Sequence variants of an antibody Fv against janus-A

The binder covered a patch of sex-regulated protein janus-A, from Tenebrionidae, made up of a helix bearing acidic residues, a strand bearing basic ones, and tyrosines on the neighboring loops. None of these designs was made or assayed, so all structures and binding effects are computed predictions.

Target sequence: MSVIPQVADADIDPNGVFKYILIKLTCPNSDGKIEEKNIVRGYASCPYHSDINDKVTEELQNLKSAKTIRDWRTKVLGGGRINHDSEAKNIKVYGYSQGYGKADHEITVEILKKKYCDYNITWSDEGY

Starting Fv: VH: QITLKESGPTLVKPTQTLTLTCTVSGFSVENNDMHWIRQPPGKALEWLGVILVKDKKNYNAAFMSRLTITKDNSKNQVVLTMNNMDPVDTATYYCARSYADNYIIRYWGQGTLVTVSS VL: DIQMTQSPSSLSASVGDRVTITCKASQDVKKFLAWYQQKPGKAPKLLIYDATTRKTGVPDRFSGSGYGTDFTFTISSLQPEDIATYFCQQSITPPATFGQGTKLEIK

Modelled complex:
């Protein structure tokens, strides 16, 4: 049974080199029990890592207003970049965010592998 | 729907300590760099300092000996404390939010005028 | 500290006019230059960042250009609601520093 199924574990653009953030999401479930999971978000339309955080905040606030979730809390765990080639089925996760720091890219890759199970997904601690 | 609101005293006597609280809604202070900026009447804006996402503080050298910025993530608040106030410190004080990793001020509070006089 | 020098300090123009404000940095700030609008009695509002990028929701008549030390802010066709004071700010290094402002009025 998936944790917080109303919020996707990963939502990234299908192609290009773009910034991403790794986020710890906390929500109460229908019984009021606190659940948490890590989520991955990355978009070419977001020139700064904080733009991604704003977009995620809007996503979560919209879900709360629609009463799809009761409440939400986030902590940005770090950032980086994703190179996504959906034709070649390759994803590379690397780099860091100056303000949020470097995400644990291994965690990001584990999340992406569940959605992109037929991909070659790699990570590196180098680059920006 | 994003708001930042400064609250605290509007009159302070010289030598007293100013404490201003910024309460925000529509975003989390935990995930954002939070700034204090002031504008003396008829003068340019002066940046006072920032508390970063990682809780590191960076203060303007001109004020750092008497300036403290703190935040409370659970109350979604940022607090400015400024010691030894002087009439030249009379200004409108703004709470502000930038992105993490740069100094682009995306959102400003409405500001509160603080007058320092006998 | 990087000083920001803005000109002119005040400007009077007619509705429909093209308005240009300049900002000069004492050191190279690359693209890291922002423009703000402050209407009377209200808080500043970000219009342009990274010299040329409009914030989402900012009308197309507002634009910015420049790189390094010399920057220009332009309103292509002045509207009555554009009465405000406009500030530039370098965003490259602390302390953040601002121009002294340009007060824009309608003739």

Residues are numbered sequentially along each chain, not by an antibody scheme, and those of the binder are marked VH or VL. In the starting model, VH Glu30 and VH Asn31 of CDR-H1 met the target strand from Arg73 to Val76. CDR-H3 lay against the helix at target Ser50, Asp51 and Asp54. Both chains contacted target Tyr48, while all three VH CDRs reached target Tyr100. Each variant was built on the working design, meaning the best so far, and compared with it.

With VL Tyr49Val, the binder appeared in the model to bind less tightly. This framework tyrosine had rested against target Tyr48, which the shorter valine hardly reached. CDR-H3 contacts around target Ser50 and Gly99 also shifted. A small branched side chain was probably a poor substitute for the broad face of an aromatic ring, and the tyrosine stayed.

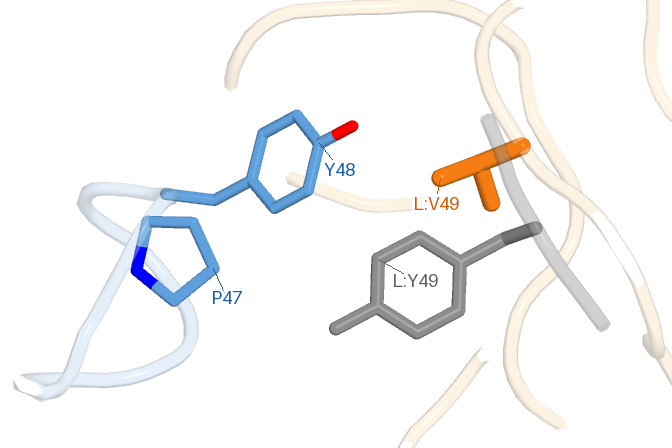
VL Tyr49Val is shown near target Pro47 and Tyr48, with the old side chain gray, the new one orange and the target residues blue. Each close-up shows one of several predicted models, with close polar atoms joined by dashes; the text goes by what most predictions agree on, which may be fewer bonds.

VH Asn31Asp was predicted to weaken binding greatly. The asparagine had hydrogen-bonded to the backbone of target Thr74 and Val76 and to the Thr74 side chain, while its own backbone bonded to target Tyr100. The variant could not be placed reliably on the target. Aspartate has nearly the same shape but lacks the amide's hydrogen-bond donor, which the strand's backbone carbonyls probably required.

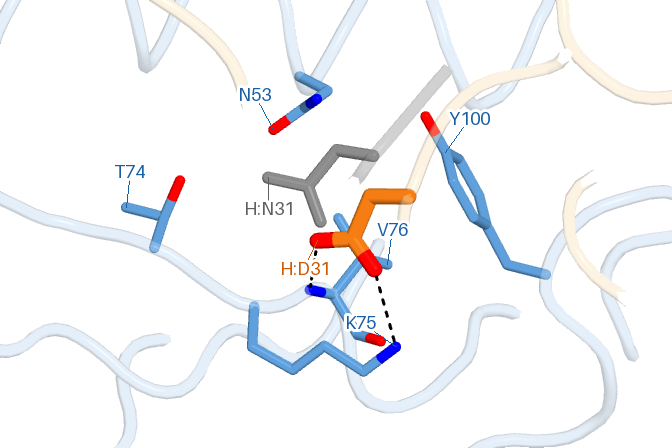
VH Asn31Asp is shown with target Asn53, Thr74, Lys75, Val76 and Tyr100.

Judged against the working design, the VH Ala100Val variant had a looser predicted hold. Like alanine, valine at this CDR-H3 position made a backbone hydrogen bond to target Ser50 and lay against target Gly99 and Tyr100. It also pressed against Ser50, which lost its contact with VH Tyr99. The extra bulk may have displaced a useful neighbor, so alanine was kept.

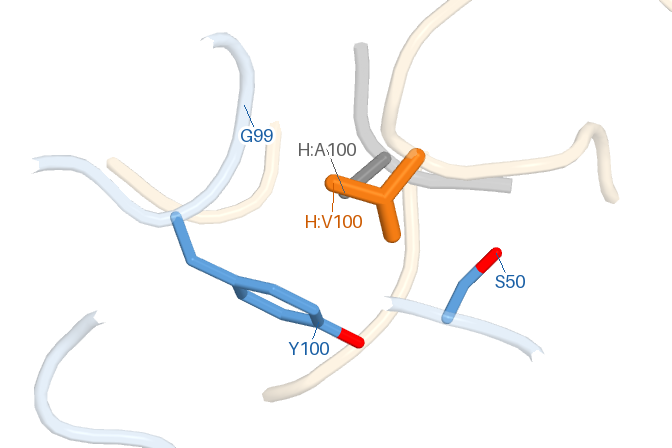
VH Ala100Val is shown with target Ser50, Gly99 and Tyr100.

With VH Ile104Lys in place, the modelled binder plausibly bound worse. The isoleucine's nonpolar contact with target Tyr48 became a hydrogen bond from lysine. Elsewhere in CDR-H3, VH Tyr99 lost its packing against target Ser50, as did VH Ala100 against target Gly99. A hydrogen bond from a flexible side chain, which competes with water, apparently did not repay those losses.

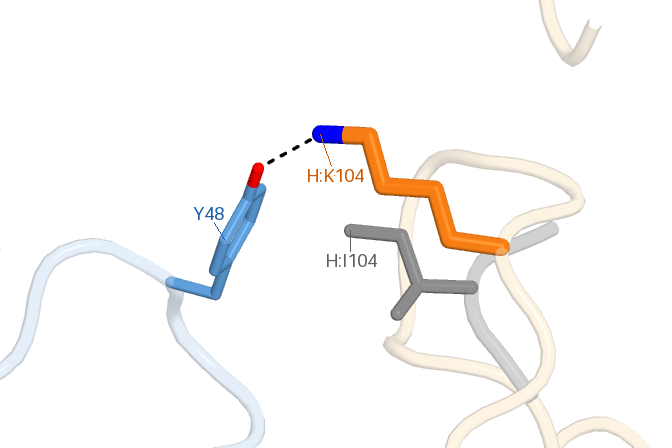
VH Ile104Lys is shown beside target Tyr48.

With VH Asn31Ile, predicted binding was far less tight. Isoleucine has no side-chain group that could replace the asparagine's hydrogen bonds to target Thr74 and Val76, and no dependable binding arrangement emerged. Together with the aspartate result, this suggested that the position depended on the amide itself.

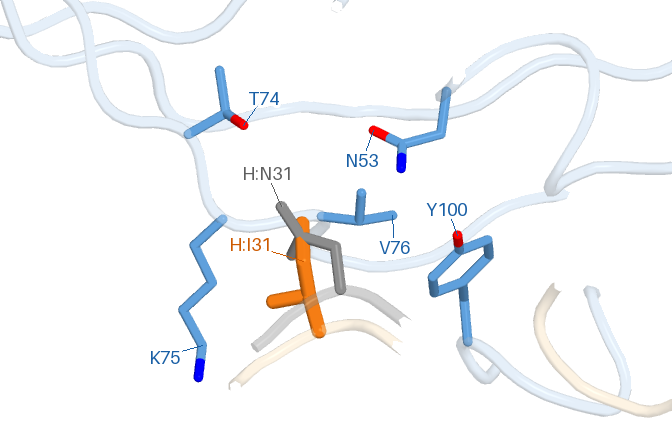
VH Asn31Ile is laid onto the earlier design's pose, with target Asn53, Thr74, Lys75, Val76 and Tyr100.

The prediction for VH Asp101Leu was a large weakening of binding. This CDR-H3 aspartate had only grazed target Tyr48, His49 and the loop from Ser97 to Gly99, yet with leucine the binder's position became uncertain. Such faint contacts did not explain so large a loss.

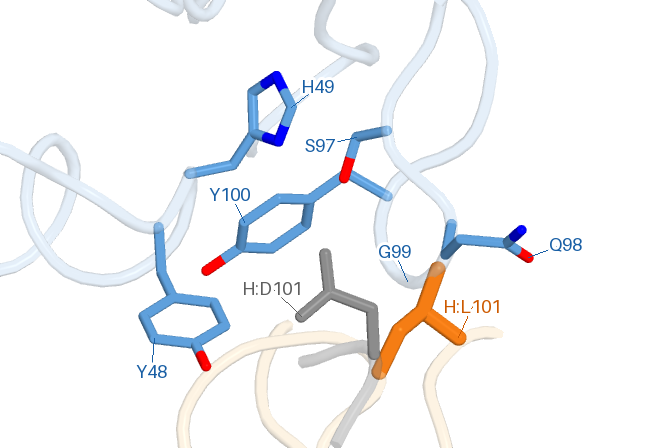
VH Asp101Leu is laid onto the earlier design's pose, with target Tyr48, His49, Ser97, Gln98, Gly99 and Tyr100.

Compared with the working design, the VH Tyr99Arg variant had a much looser computed hold. The tyrosine had lain across target Tyr48, Ser50 and Asp51 and hydrogen-bonded to Asp51. Arginine might seem a natural partner for an acidic helix, but it gave no trustworthy complex. The ring's shape probably mattered more than a complementary charge.

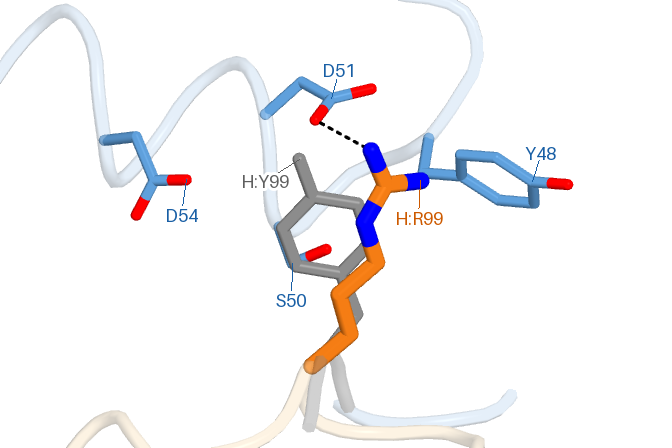
VH Tyr99Arg is shown with target Tyr48, Ser50, Asp51 and Asp54.

With VH Asp33Asn in place, the binder plausibly bound better, according to the model. Neither residue at this CDR-H1 position made a lasting contact with the target, so direct contacts did not account for the gain. Removing a negative charge may have eased the approach to the acidic helix or settled the neighboring loops. This variant became the working design.

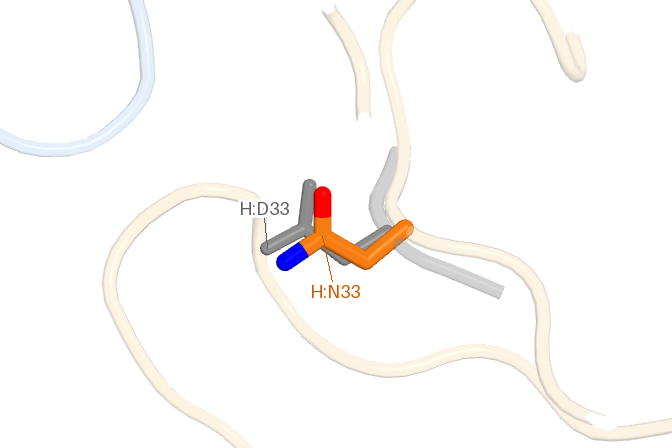
VH Asp33Asn is shown with no target residue close enough to be drawn.

With VH Asp101Leu, now made on the new working design, modelled binding appeared far less tight. In this background the aspartate sat against target Tyr48 and His49 and hydrogen-bonded to the backbone of His49 and Ser50, as well as to the side chains of target Ser50 and Ser97. Leucine again left the complex unresolved. A carboxylate suits the exposed backbone NH groups at the start of a helix, a likely role that leucine could not fill.

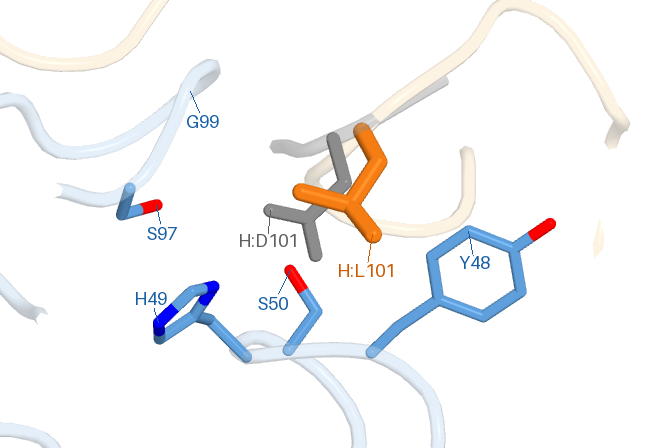
VH Asp101Leu is laid onto the earlier design's pose, with target Tyr48, His49, Ser50, Ser97 and Gly99.

VH Tyr99Lys was computed to weaken binding sharply. Lysine formed salt bridges with target Asp51 and Asp54 but gave up the tyrosine's contact with target Tyr48. The backbone hydrogen bonds from VH Asn31 to target Tyr100 and from VH Ala100 to target Ser50 also disappeared, along with the packing of VL Asp50 against Tyr48. As with arginine, charge seemed unable to replace a ring that helped seat the wider interface.

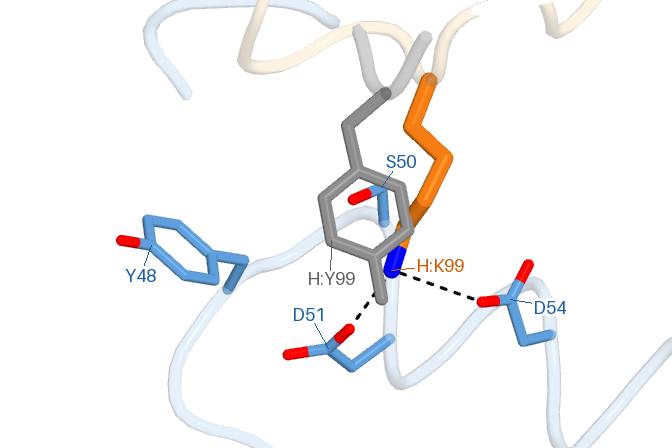
VH Tyr99Lys is shown with target Tyr48, Ser50, Asp51 and Asp54.

Set against the working design, the VH Lys54Phe variant had a predicted hold that was neither clearly firmer nor looser. The CDR-H2 lysine had only brushed target Gly99, Tyr100 and Gly101, whereas phenylalanine leaned on Tyr100. The new contact may have been too peripheral to matter, and the edit was not carried forward.

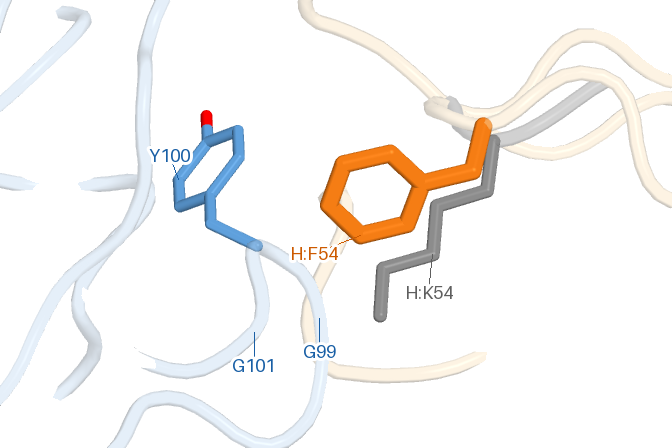
VH Lys54Phe is shown with target Gly99, Tyr100 and Gly101.

With VH Asn102Phe in place, the modelled binder plausibly bound about as well as before. In the working design this CDR-H3 asparagine scarcely reached target Tyr48. Phenylalanine settled against that ring, and VH Ile104 regained contact with it too. The added packing brought no evident benefit, for reasons the contacts did not reveal, and asparagine stayed.

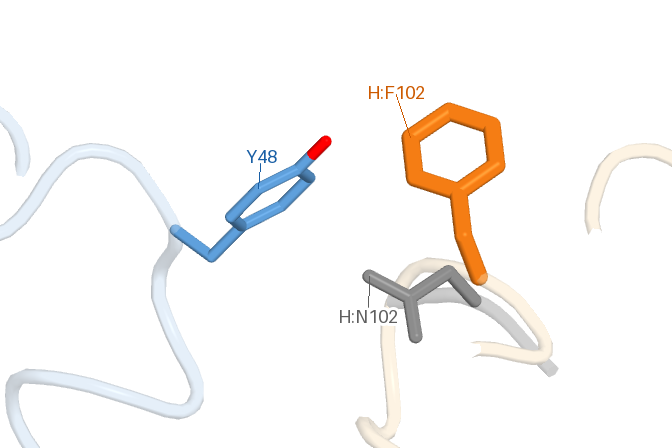
VH Asn102Phe is shown beside target Tyr48.

With VH Asp101Tyr, the binder was predicted to bind much less tightly. The aspartate had hydrogen-bonded to target His49, Ser50 and Ser97, and its replacement yielded no reliable placement. Tyrosine can form hydrogen bonds, but its hydroxyl sits at the far end of a bulky ring. Like leucine, it probably could not stand in for a compact, charged acceptor.

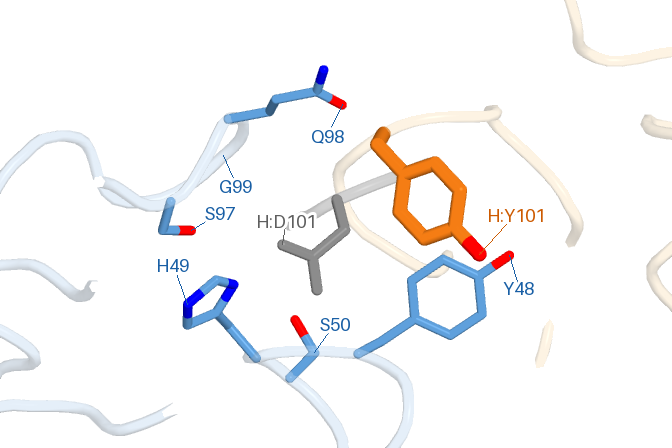
VH Asp101Tyr is laid onto the earlier design's pose, with target Tyr48, His49, Ser50, Ser97, Gln98 and Gly99.

The prediction for VL Ser91Gly was stronger binding. This CDR-L3 position had no persistent target contact before or after the edit. In CDR-L1, however, VL Lys31 gained a hydrogen bond to target Tyr48, and VL Phe32 came to rest against the same residue. Removing the serine side chain may have given that loop room to close in. The edit joined the working design.

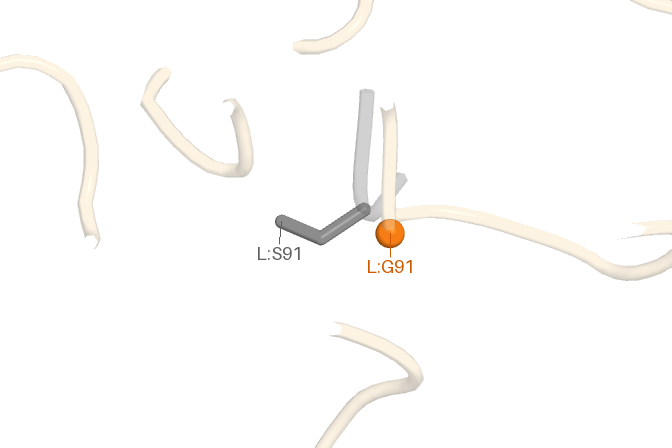
VL Ser91Gly is shown with no target residue near enough to be drawn.

Judged against that working design, the VH Leu52Asn variant had a firmer computed hold. Neither side chain at this CDR-H2 position engaged the target consistently, leaving the gain unexplained by contacts. One possibility is that a polar residue better supported the loop presenting VH Val53 to target Tyr100. This edit was carried forward as well.

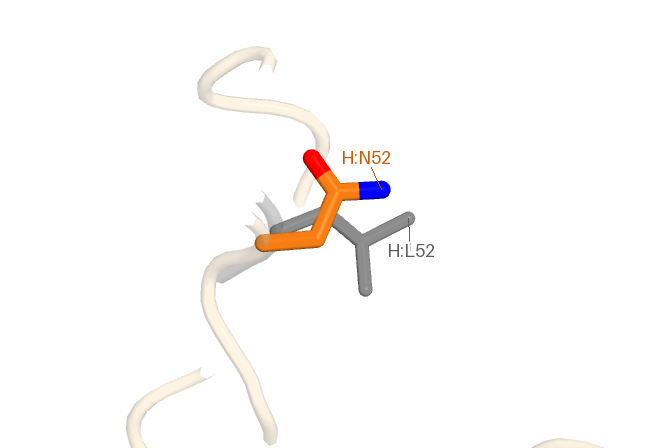
VH Leu52Asn is shown with no target residue close enough to be drawn.

With VH Asn33Gly in place, the binder plausibly bound worse in the model. The position still made no regular contact with the target, and the loss came despite a new backbone hydrogen bond from VH Val53 to target Lys75. Glycine is uncharged like asparagine, so neutrality alone seemed insufficient, and a side chain may have been needed to brace the loops. Asparagine was retained.

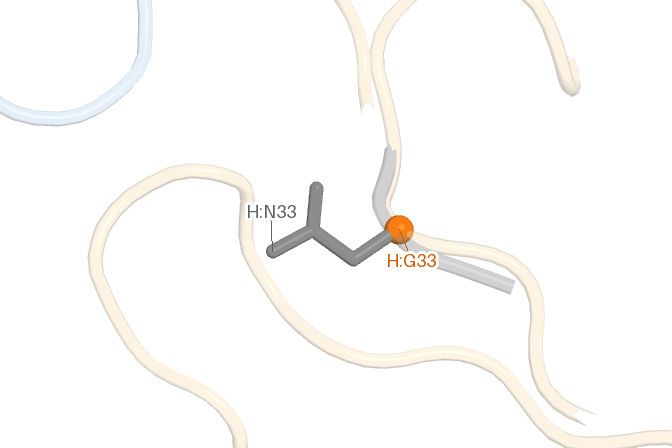
VH Asn33Gly is shown with no target residue near enough to be drawn.

The best design overall combined VH Asp33Asn/Leu52Asn with VL Ser91Gly. It was predicted to bind far better than the starting Fv, and its interface was modelled with confidence.

Final Fv: VH: QITLKESGPTLVKPTQTLTLTCTVSGFSVENNNMHWIRQPPGKALEWLGVINVKDKKNYNAAFMSRLTITKDNSKNQVVLTMNNMDPVDTATYYCARSYADNYIIRYWGQGTLVTVSS VL: DIQMTQSPSSLSASVGDRVTITCKASQDVKKFLAWYQQKPGKAPKLLIYDATTRKTGVPDRFSGSGYGTDFTFTISSLQPEDIATYFCQQGITPPATFGQGTKLEIK

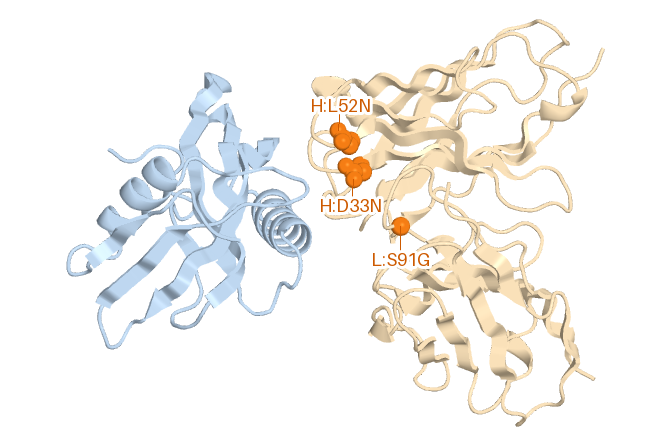
The whole final complex is shown with the target pale blue, the binder pale orange and the side chains that differ from the start as orange spheres.

Against this target, the predictions most strongly favored keeping an amide at VH Asn31 for the strand at target Thr74 and Val76, a hydroxyl-bearing ring at VH Tyr99 to span target Tyr48 and the acidic helix, and a short carboxylate at VH Asp101 for target His49 and Ser50. Around them, the final model paired VH Glu30 with target Arg73 and VH Arg97 with target Asp54, although neither binder position was varied. VH Val53 and a small VH Ala100 lay against target Tyr100, while VL Lys31, VL Phe32 and VL Asp50 gathered around target Tyr48. Tyrosine was preferred to valine at VL 49, and isoleucine to lysine at VH 104, though neither was among the final model's main contacts.

The predictions disfavored trading packing for positive charge, replacing well-fitted polar groups with hydrophobic ones, and enlarging VH Ala100. Extra aromatic rings at VH 54 and VH 102 made little difference. The favored binder kept its central contacts intact and tuned the positions behind them, with a neutral amide at VH 33 and VH 52 and glycine at VL 91.